Designing a nanobody against SdhE

A tryptophan, with its broad indole ring, sits in a helix at the site examined here. It belongs to the FAD assembly factor SdhE from Thiohalophilus, and the binder is a 122-residue nanobody. Every structure and ranking below comes from prediction, with no affinity measured.

Target sequence: MTMLTDSTPEQSRIYWQCRRGMLELDLMLQPFVENHFTRLTQQQRDALATLLTYPDQQLLDYLLGYGVPHDKDVADVAEQIRNAAGT

Starting nanobody: QVQLQESGGGSVQAGGSLTLSCAASGYTDSTFVMGWFRQAPGKENEGVAAIFTGDGGTTYADSVKGRFTISRDNAKDTVYLRMNSLKPEDTAIYYCASFGKDPRRKSYRDYWGQGTQVTVSS

The two are predicted to dock like this:
Amino acid sequence: MTMLTDSTPEQSRIYWQCRRGMLELDLMLQPFVENHFTRLTQQQRDALATLLTYPDQQLLDYLLGYGVPHDKDVADVAEQIRNAAGT
Amino acid sequence: QVQLQESGGGSVQAGGSLTLSCAASGYTDSTFVMGWFRQAPGKENEGVAAIFTGDGGTTYADSVKGRFTISRDNAKDTVYLRMNSLKPEDTAIYYCASFGKDPRRKSYRDYWGQGTQVTVSS
């Protein structure tokens, strides 16, 4: 029987939200979702969804480490994205 | 290889309606979402509307909710964007997008149309 090869509805919606139109954001967010989303806990996935609600410049600042989100779970996910982009 | 062909763009008076269509050709069996982005002069790309193949769900930008409707012809890989109550700020190039996942790879495949101009004059 064919194994799952399609994105889940949750991952698909997140992937759509990662298209920001700003190159720096797209280069960090899209590979993170492609390569790491399935290993996130539900709590981390919810935090990622929250992070993606931020305006582009604020989001970029968080991903580059120029600020720290107030919510600890959101801050942890922002750090994970930053670290994945550096590897 | 997927190719996307947009149609339905043009000029319309404020308050008018247009329907965009986007026909996909080629391999599209791994597509999980199709939708529309737009880019106005001097602005960044904005996601406008999307329809997800898995559960048929839709999403819209806040700026178009209640005015735009995305739909999909289930027999074809074609999506439509019906745009009602058009405003001058809807003026933009509208790009169809189709995102999928190659069943043989773990990588995503993103396909984009060439864009169709929508101009709304007051």

Residues are numbered sequentially along each chain, not by an antibody scheme. In the starting model, the binder's V33 (CDR1), F37 (framework), A50 and F52 (CDR2) and F99 (CDR3) surround that tryptophan, target W16. Nearby on the target are helical residues Q11, S12, R13, Y15, Q30 and E34, the loop residue R19, and an N-terminal loop that includes L4 to T8. All mutations are in the binder, and each set is made on the working design, the best so far.

1. Does A97R/F99I/K101Y raise predicted binding? It doesn't; it lowers it. Before these CDR3 mutations, F99 lies against target Y15, W16 and R19, K101 grazes target T5 and S7, and A97 has no steady partner. The variant cannot be placed reliably, so its contacts offer no explanation, and the starting design stays.

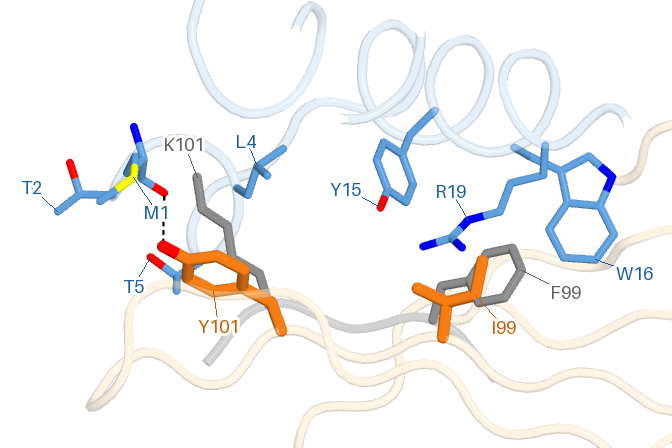
F99I and K101Y near target T5, Y15, W16 and R19, with old side chains gray, new ones orange and target residues blue. Here and below, any dashes link polar atoms that lie close in one sampled model; the text counts only contacts that most of the models share.

2. A97R/K101Y/K106W would impair predicted recognition of the target. True? True, and severely. The replaced CDR3 residues contribute little contact, with K106 only brushing target E34. The new side chains are bulky, but without a dependable pose the cause remains open.

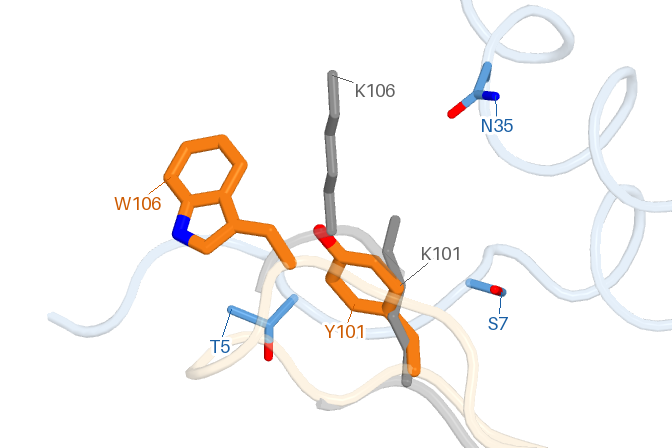
K101Y and K106W, laid onto the earlier pose, near target T5, S7 and N35.

3. Compared with the working design, is the T59R/Y108F version predicted to bind better? No, far worse. Y108 in CDR3 hydrogen-bonds to target Q11 and rests against target Y15 and E34. Phenylalanine lacks its hydroxyl, which may matter, though CDR2 also gains a long, charged residue at 59, beside target W16. No clear binding mode emerges.

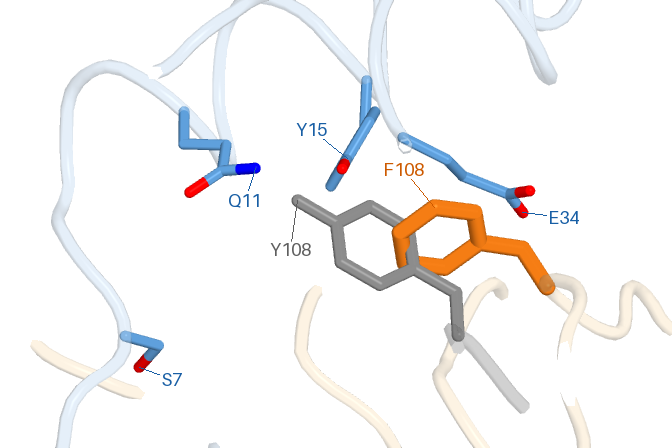
Y108F near target S7, Q11, Y15 and E34.

4. Does F52Y/D55G/G57S raise predicted binding? It doesn't; it lowers it sharply, and the pose becomes uncertain. In CDR2, F52 covers target S12, R13 and W16, while D55 forms a salt bridge with target R13, which G57 grazes. Glycine cannot make that bridge, a plausible cost that is not separated from the other mutations.

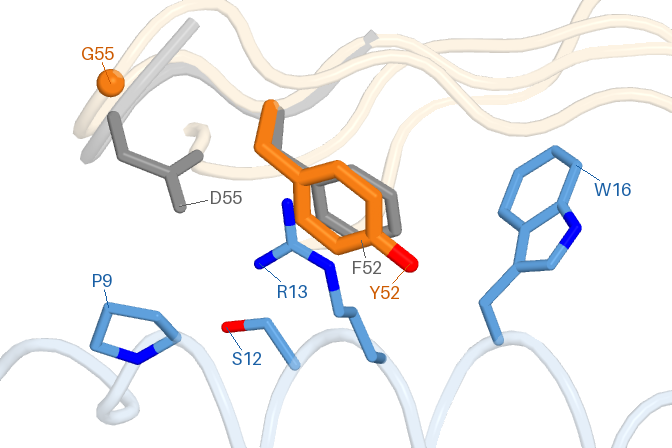
F52Y and D55G, laid onto the earlier pose, near target S12, R13 and W16.

5. G35Y/A50T/K106S would impair predicted recognition. True? True, by a wide margin. G35 in CDR1 and A50 in CDR2 are tiny residues next to target W16, so enlarging them may crowd the indole. K106S also removes a positive charge near target E34. The model finds no convincing placement with which to check either idea.

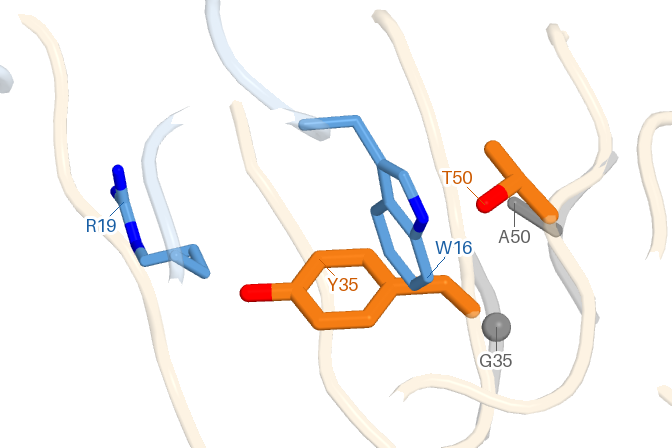
G35Y and A50T, laid onto the earlier pose, near target W16 and R19.

6. Is the K101Y/P103Y version expected to bind better than the working design? Yes, predicted binding improves. Where K101 only skims the target's N-terminal loop, Y101 packs against its T5. Y103 lightly touches target T5 and D6, where proline has no steady contact. The rings probably give the loop more surface to rest on. Both mutations enter the working design.

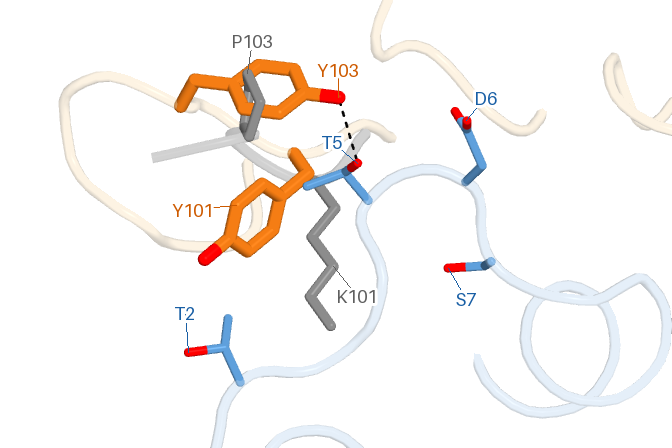
K101Y and P103Y near target T5, D6 and S7.

7. Does S30A/F32N raise predicted binding? It doesn't; it lowers it. In CDR1, position 30 makes no steady contact either way. F32 packs against target S12 and Y15, whereas N32 only brushes target L4, S7 and S12, and the binder shifts. Losing that packing without a firm replacement is the likely cost.

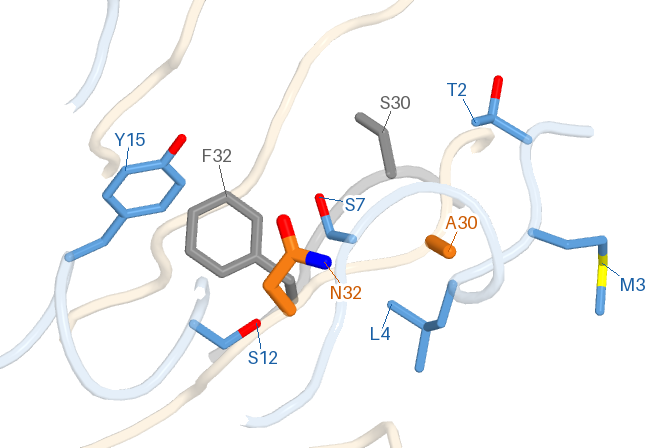
S30A and F32N near target L4, S7, S12 and Y15.

8. F52S/Y108M/D110Y would impair predicted recognition. True? True, greatly. The binder gives up the ring on target W16 at 52 and the ring on target Y15 at 108. It also loses D110 in CDR3, which hydrogen-bonds to target Y15 and pairs with target R19. No reliable pose remains, and no single mutation can be blamed.

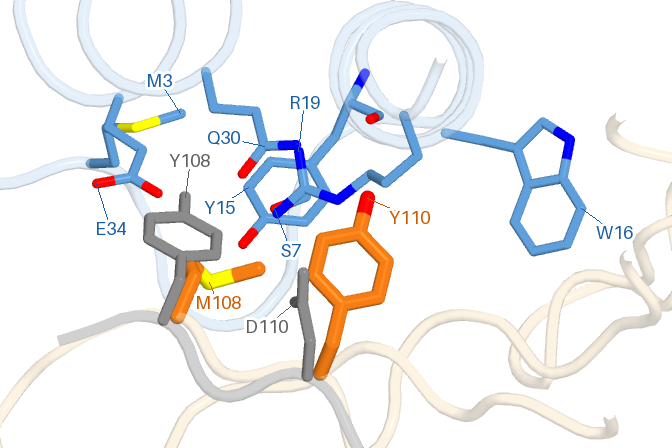
Y108M and D110Y, laid onto the earlier pose, near target Y15, R19, Q30 and E34.

9. Against the working design, does the F32H/Y101R version improve predicted binding? No, it declines steeply. The aromatic residues on target S12 and Y15 (F32) and on target T5 (Y101) both become more polar. That may loosen packing at this end of the site, but the variant's placement is too uncertain to tell.

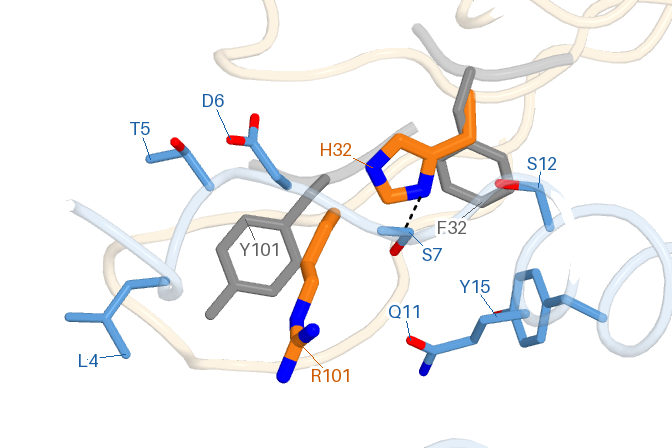
F32H and Y101R near target T5, S7, S12 and Y15.

10. Does F52T/T58Q/Y101N raise predicted binding? It doesn't; it lowers it considerably, leaving no trustworthy pose. T58 in CDR2 has no steady partner to lose. The likelier costs are the rings at 52, against target R13 and W16, and at 101, against target T5, since short polar side chains cover much less surface.

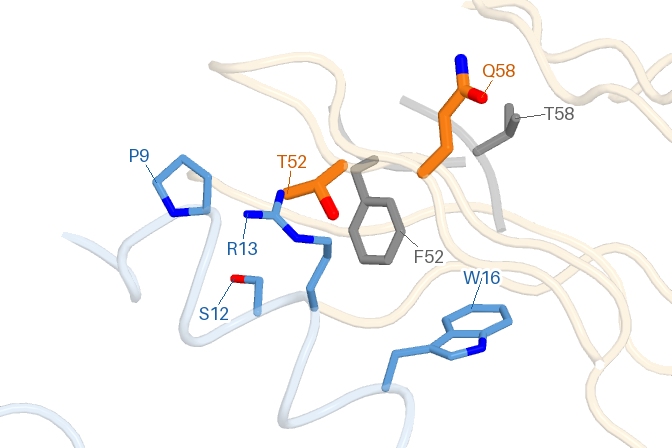
F52T and T58Q near target S12, R13 and W16.

11. V33A/Y103P/D110Q would impair predicted recognition. True? Not true; it improves greatly. A33 still packs on target W16, and the restored P103 grazes target D6. Q110 gives up the salt bridge to target R19 but hydrogen-bonds to both target Y15 and Q30, as suits an amide that can donate and accept. Elsewhere, binder N45 bonds to target R19, and Y101 settles against target D6 and S7. The gain may reflect this wider rearrangement, and all three mutations are carried forward.

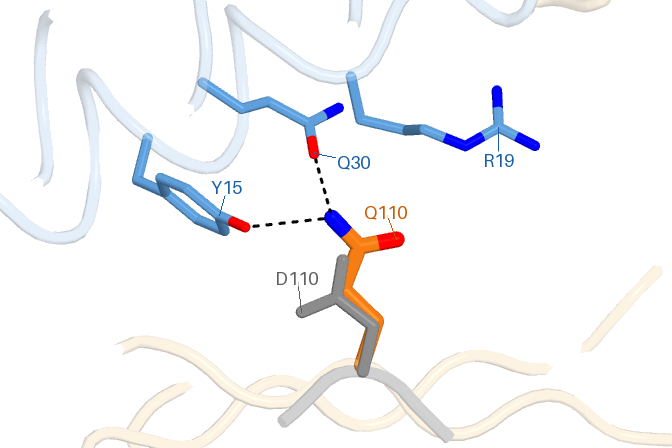
D110Q near target Y15, R19 and Q30.

12. Is the F32W/Y101Q/S107Y version predicted to outdo the new working design? No, it falls far behind. Larger rings replace F32, on target S12, and the CDR3 residue S107, at the edge of target E34. Y101 loses the ring that lies on target D6 and S7. Crowding or lost packing could be responsible, but the pose is unresolved.

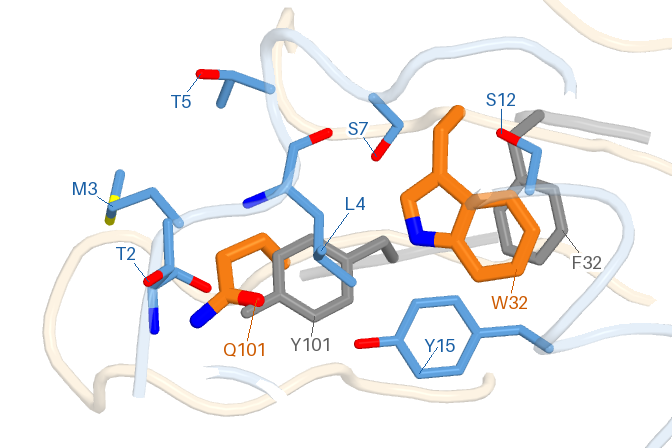
F32W and Y101Q near target L4, T5, S7, S12 and Y15.

13. Does G54R/Q110R raise predicted binding? It doesn't; it lowers it drastically, and the binder has no well-defined position. G54 in CDR2 has no steady contact, while Q110 bonds to target Y15 and Q30. Arginine at 110 may be too long for those bonds and would bring positive charge near target R19, though G54R could also contribute.

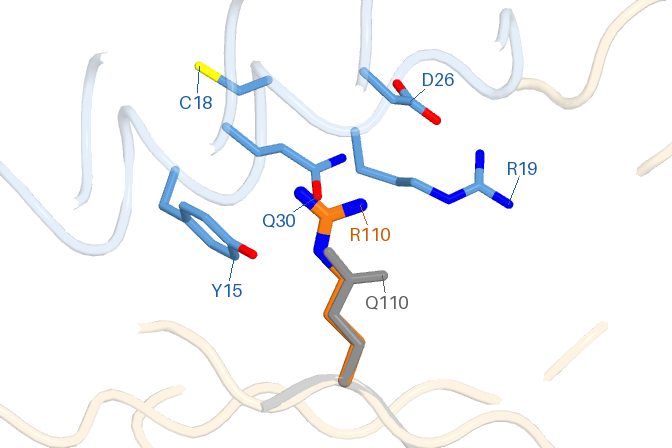
Q110R, laid onto the earlier pose, near target Y15, R19, D26 and Q30.

14. A33V/R104E/K106Y would impair predicted recognition. True? True, markedly. Valine returns beside target W16, and CDR3 loses positive charge at 104, which has no steady partner, and at 106, near target E34. Earlier designs dock with V33, so its size is not an obvious explanation, and this variant yields no firm pose to inspect.

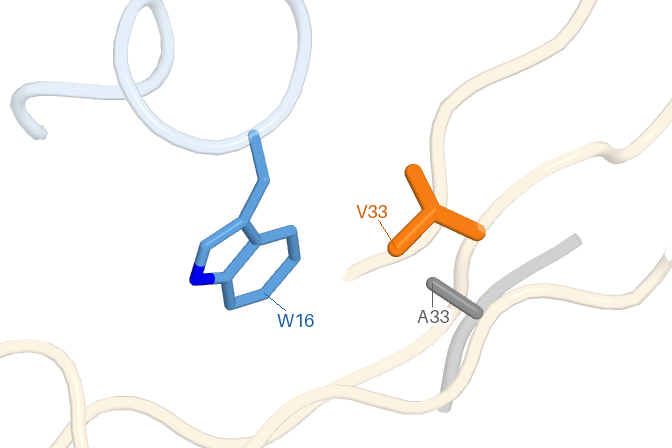
A33V beside target W16.

15. Compared with the working design, does the S107Q/Q110D version improve predicted binding? No, it declines a great deal. D110 regains the salt bridge to target R19, but the hydrogen bonds to target Y15 and Q30 disappear. So do binder N45's bond to target R19 and Y101's packing on the target loop, while Q107 loses touch with target E34. Together with design 11, this suggests that glutamine suits 110 better than aspartate, though neither comparison isolates it.

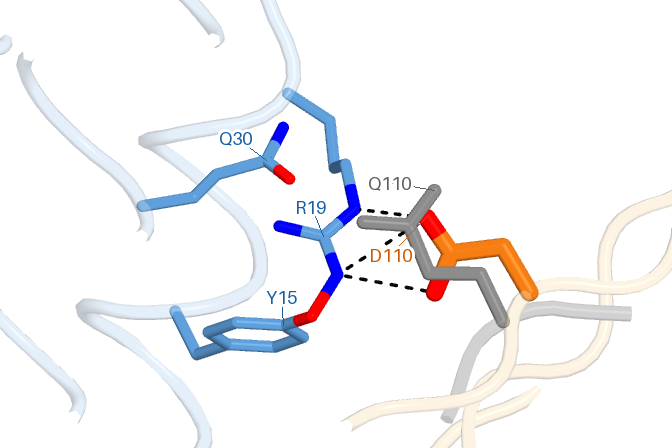
Q110D near target Y15, R19 and Q30.

16. Does F32Q/F99M raise predicted binding? It doesn't; binding is about flat. Q32 hydrogen-bonds to target S12 in place of packing on it. Flexible M99 keeps phenylalanine's contacts with target Y15, W16 and R19 and also reaches target S12. The backbone of binder S98 bonds to target R19 as N45 lets go, and Y108 trades target Q11 for S12. Gains and losses appear to cancel, and the working design is unchanged.

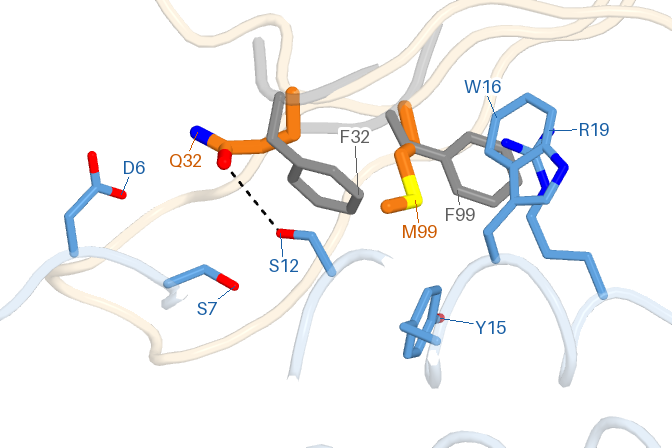
F32Q and F99M near target S12, Y15, W16 and R19.

17. F32K/A97R/F99I would impair predicted recognition. True? Not true; it improves. K32 forms a salt bridge with target D6. I99 keeps packing on target Y15 and W16 but leaves R19. R97, far longer than alanine, lies along target W16 and R19 and hydrogen-bonds to the W16 backbone. Binder R104 now packs on target L4 and Y108 bonds to target S12, while N45 loses target R19 and F52 loses target S12. A97R and F99I also appear in design 1, so their effect seems to depend on the surrounding residues. All three mutations are kept.

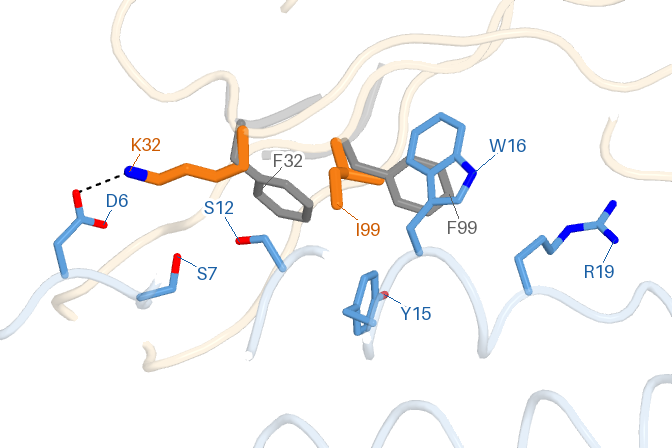
F32K and F99I near target D6, S12, Y15, W16 and R19.

18. Is the F52S/Y101G version expected to bind better than the working design? No, much worse. Serine and glycine strip away the rings that lie against target R13 and W16 and against target D6 and S7. Lost packing is a reasonable inference, though the variant cannot be docked with confidence.

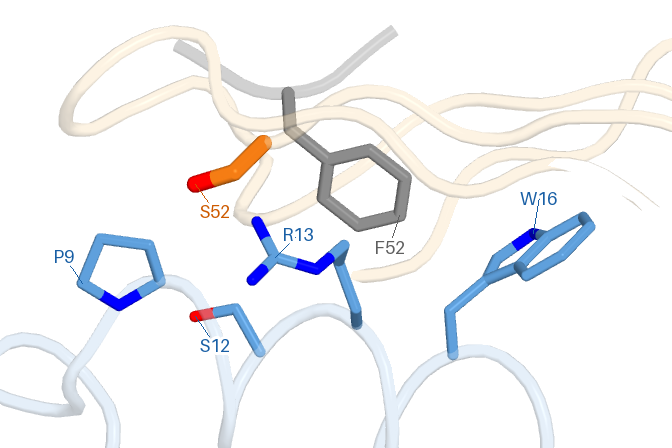
F52S near target S12, R13 and W16.

The best design overall is design 17, which differs from the start by F32K/V33A/A97R/F99I/K101Y/D110Q. It has a confidently modelled interface and is predicted to bind far better than the starting nanobody.

Final sequence: QVQLQESGGGSVQAGGSLTLSCAASGYTDSTKAMGWFRQAPGKENEGVAAIFTGDGGTTYADSVKGRFTISRDNAKDTVYLRMNSLKPEDTAIYYCRSIGYDPRRKSYRQYWGQGTQVTVSS

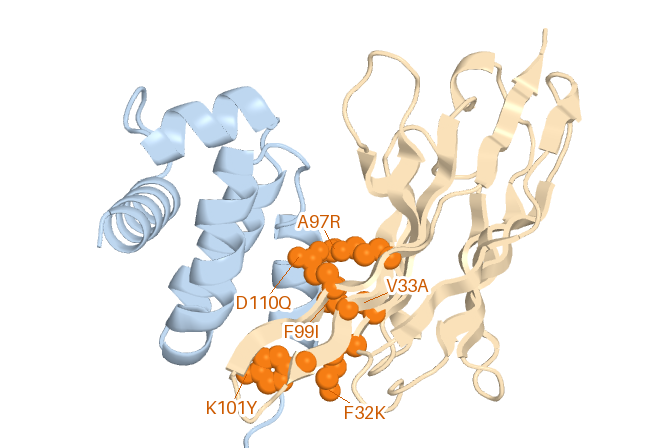
The whole final complex, with the target pale blue, the binder pale orange and side chains that differ from the start as orange spheres.

For this target, the predictions favor enclosing its W16 with small residues at binder positions 33 and 50, phenylalanines at 37 and 52, and a hydrophobic side chain at 99, where phenylalanine, methionine and isoleucine can each fit. In the final setting, R97 adds packing and a backbone hydrogen bond, and it joins F37 and framework W112 against target R19.

Around that core, they favor aspartate at 55 to pair with target R13, tyrosine at 108 to pack on target Y15 and bond to target S7 and S12, and a neutral amide at 110 to link target Y15 and Q30. The target's N-terminal loop is best served by tyrosine at 101 and, alongside R97 and I99, lysine at 32 facing target D6.

The predictions argue against replacing F52, D55, Y101 or Y108, enlarging G35 and A50 together, or putting either charge at 110 in place of glutamine. Since every design combines mutations, these preferences describe combinations more securely than single residues.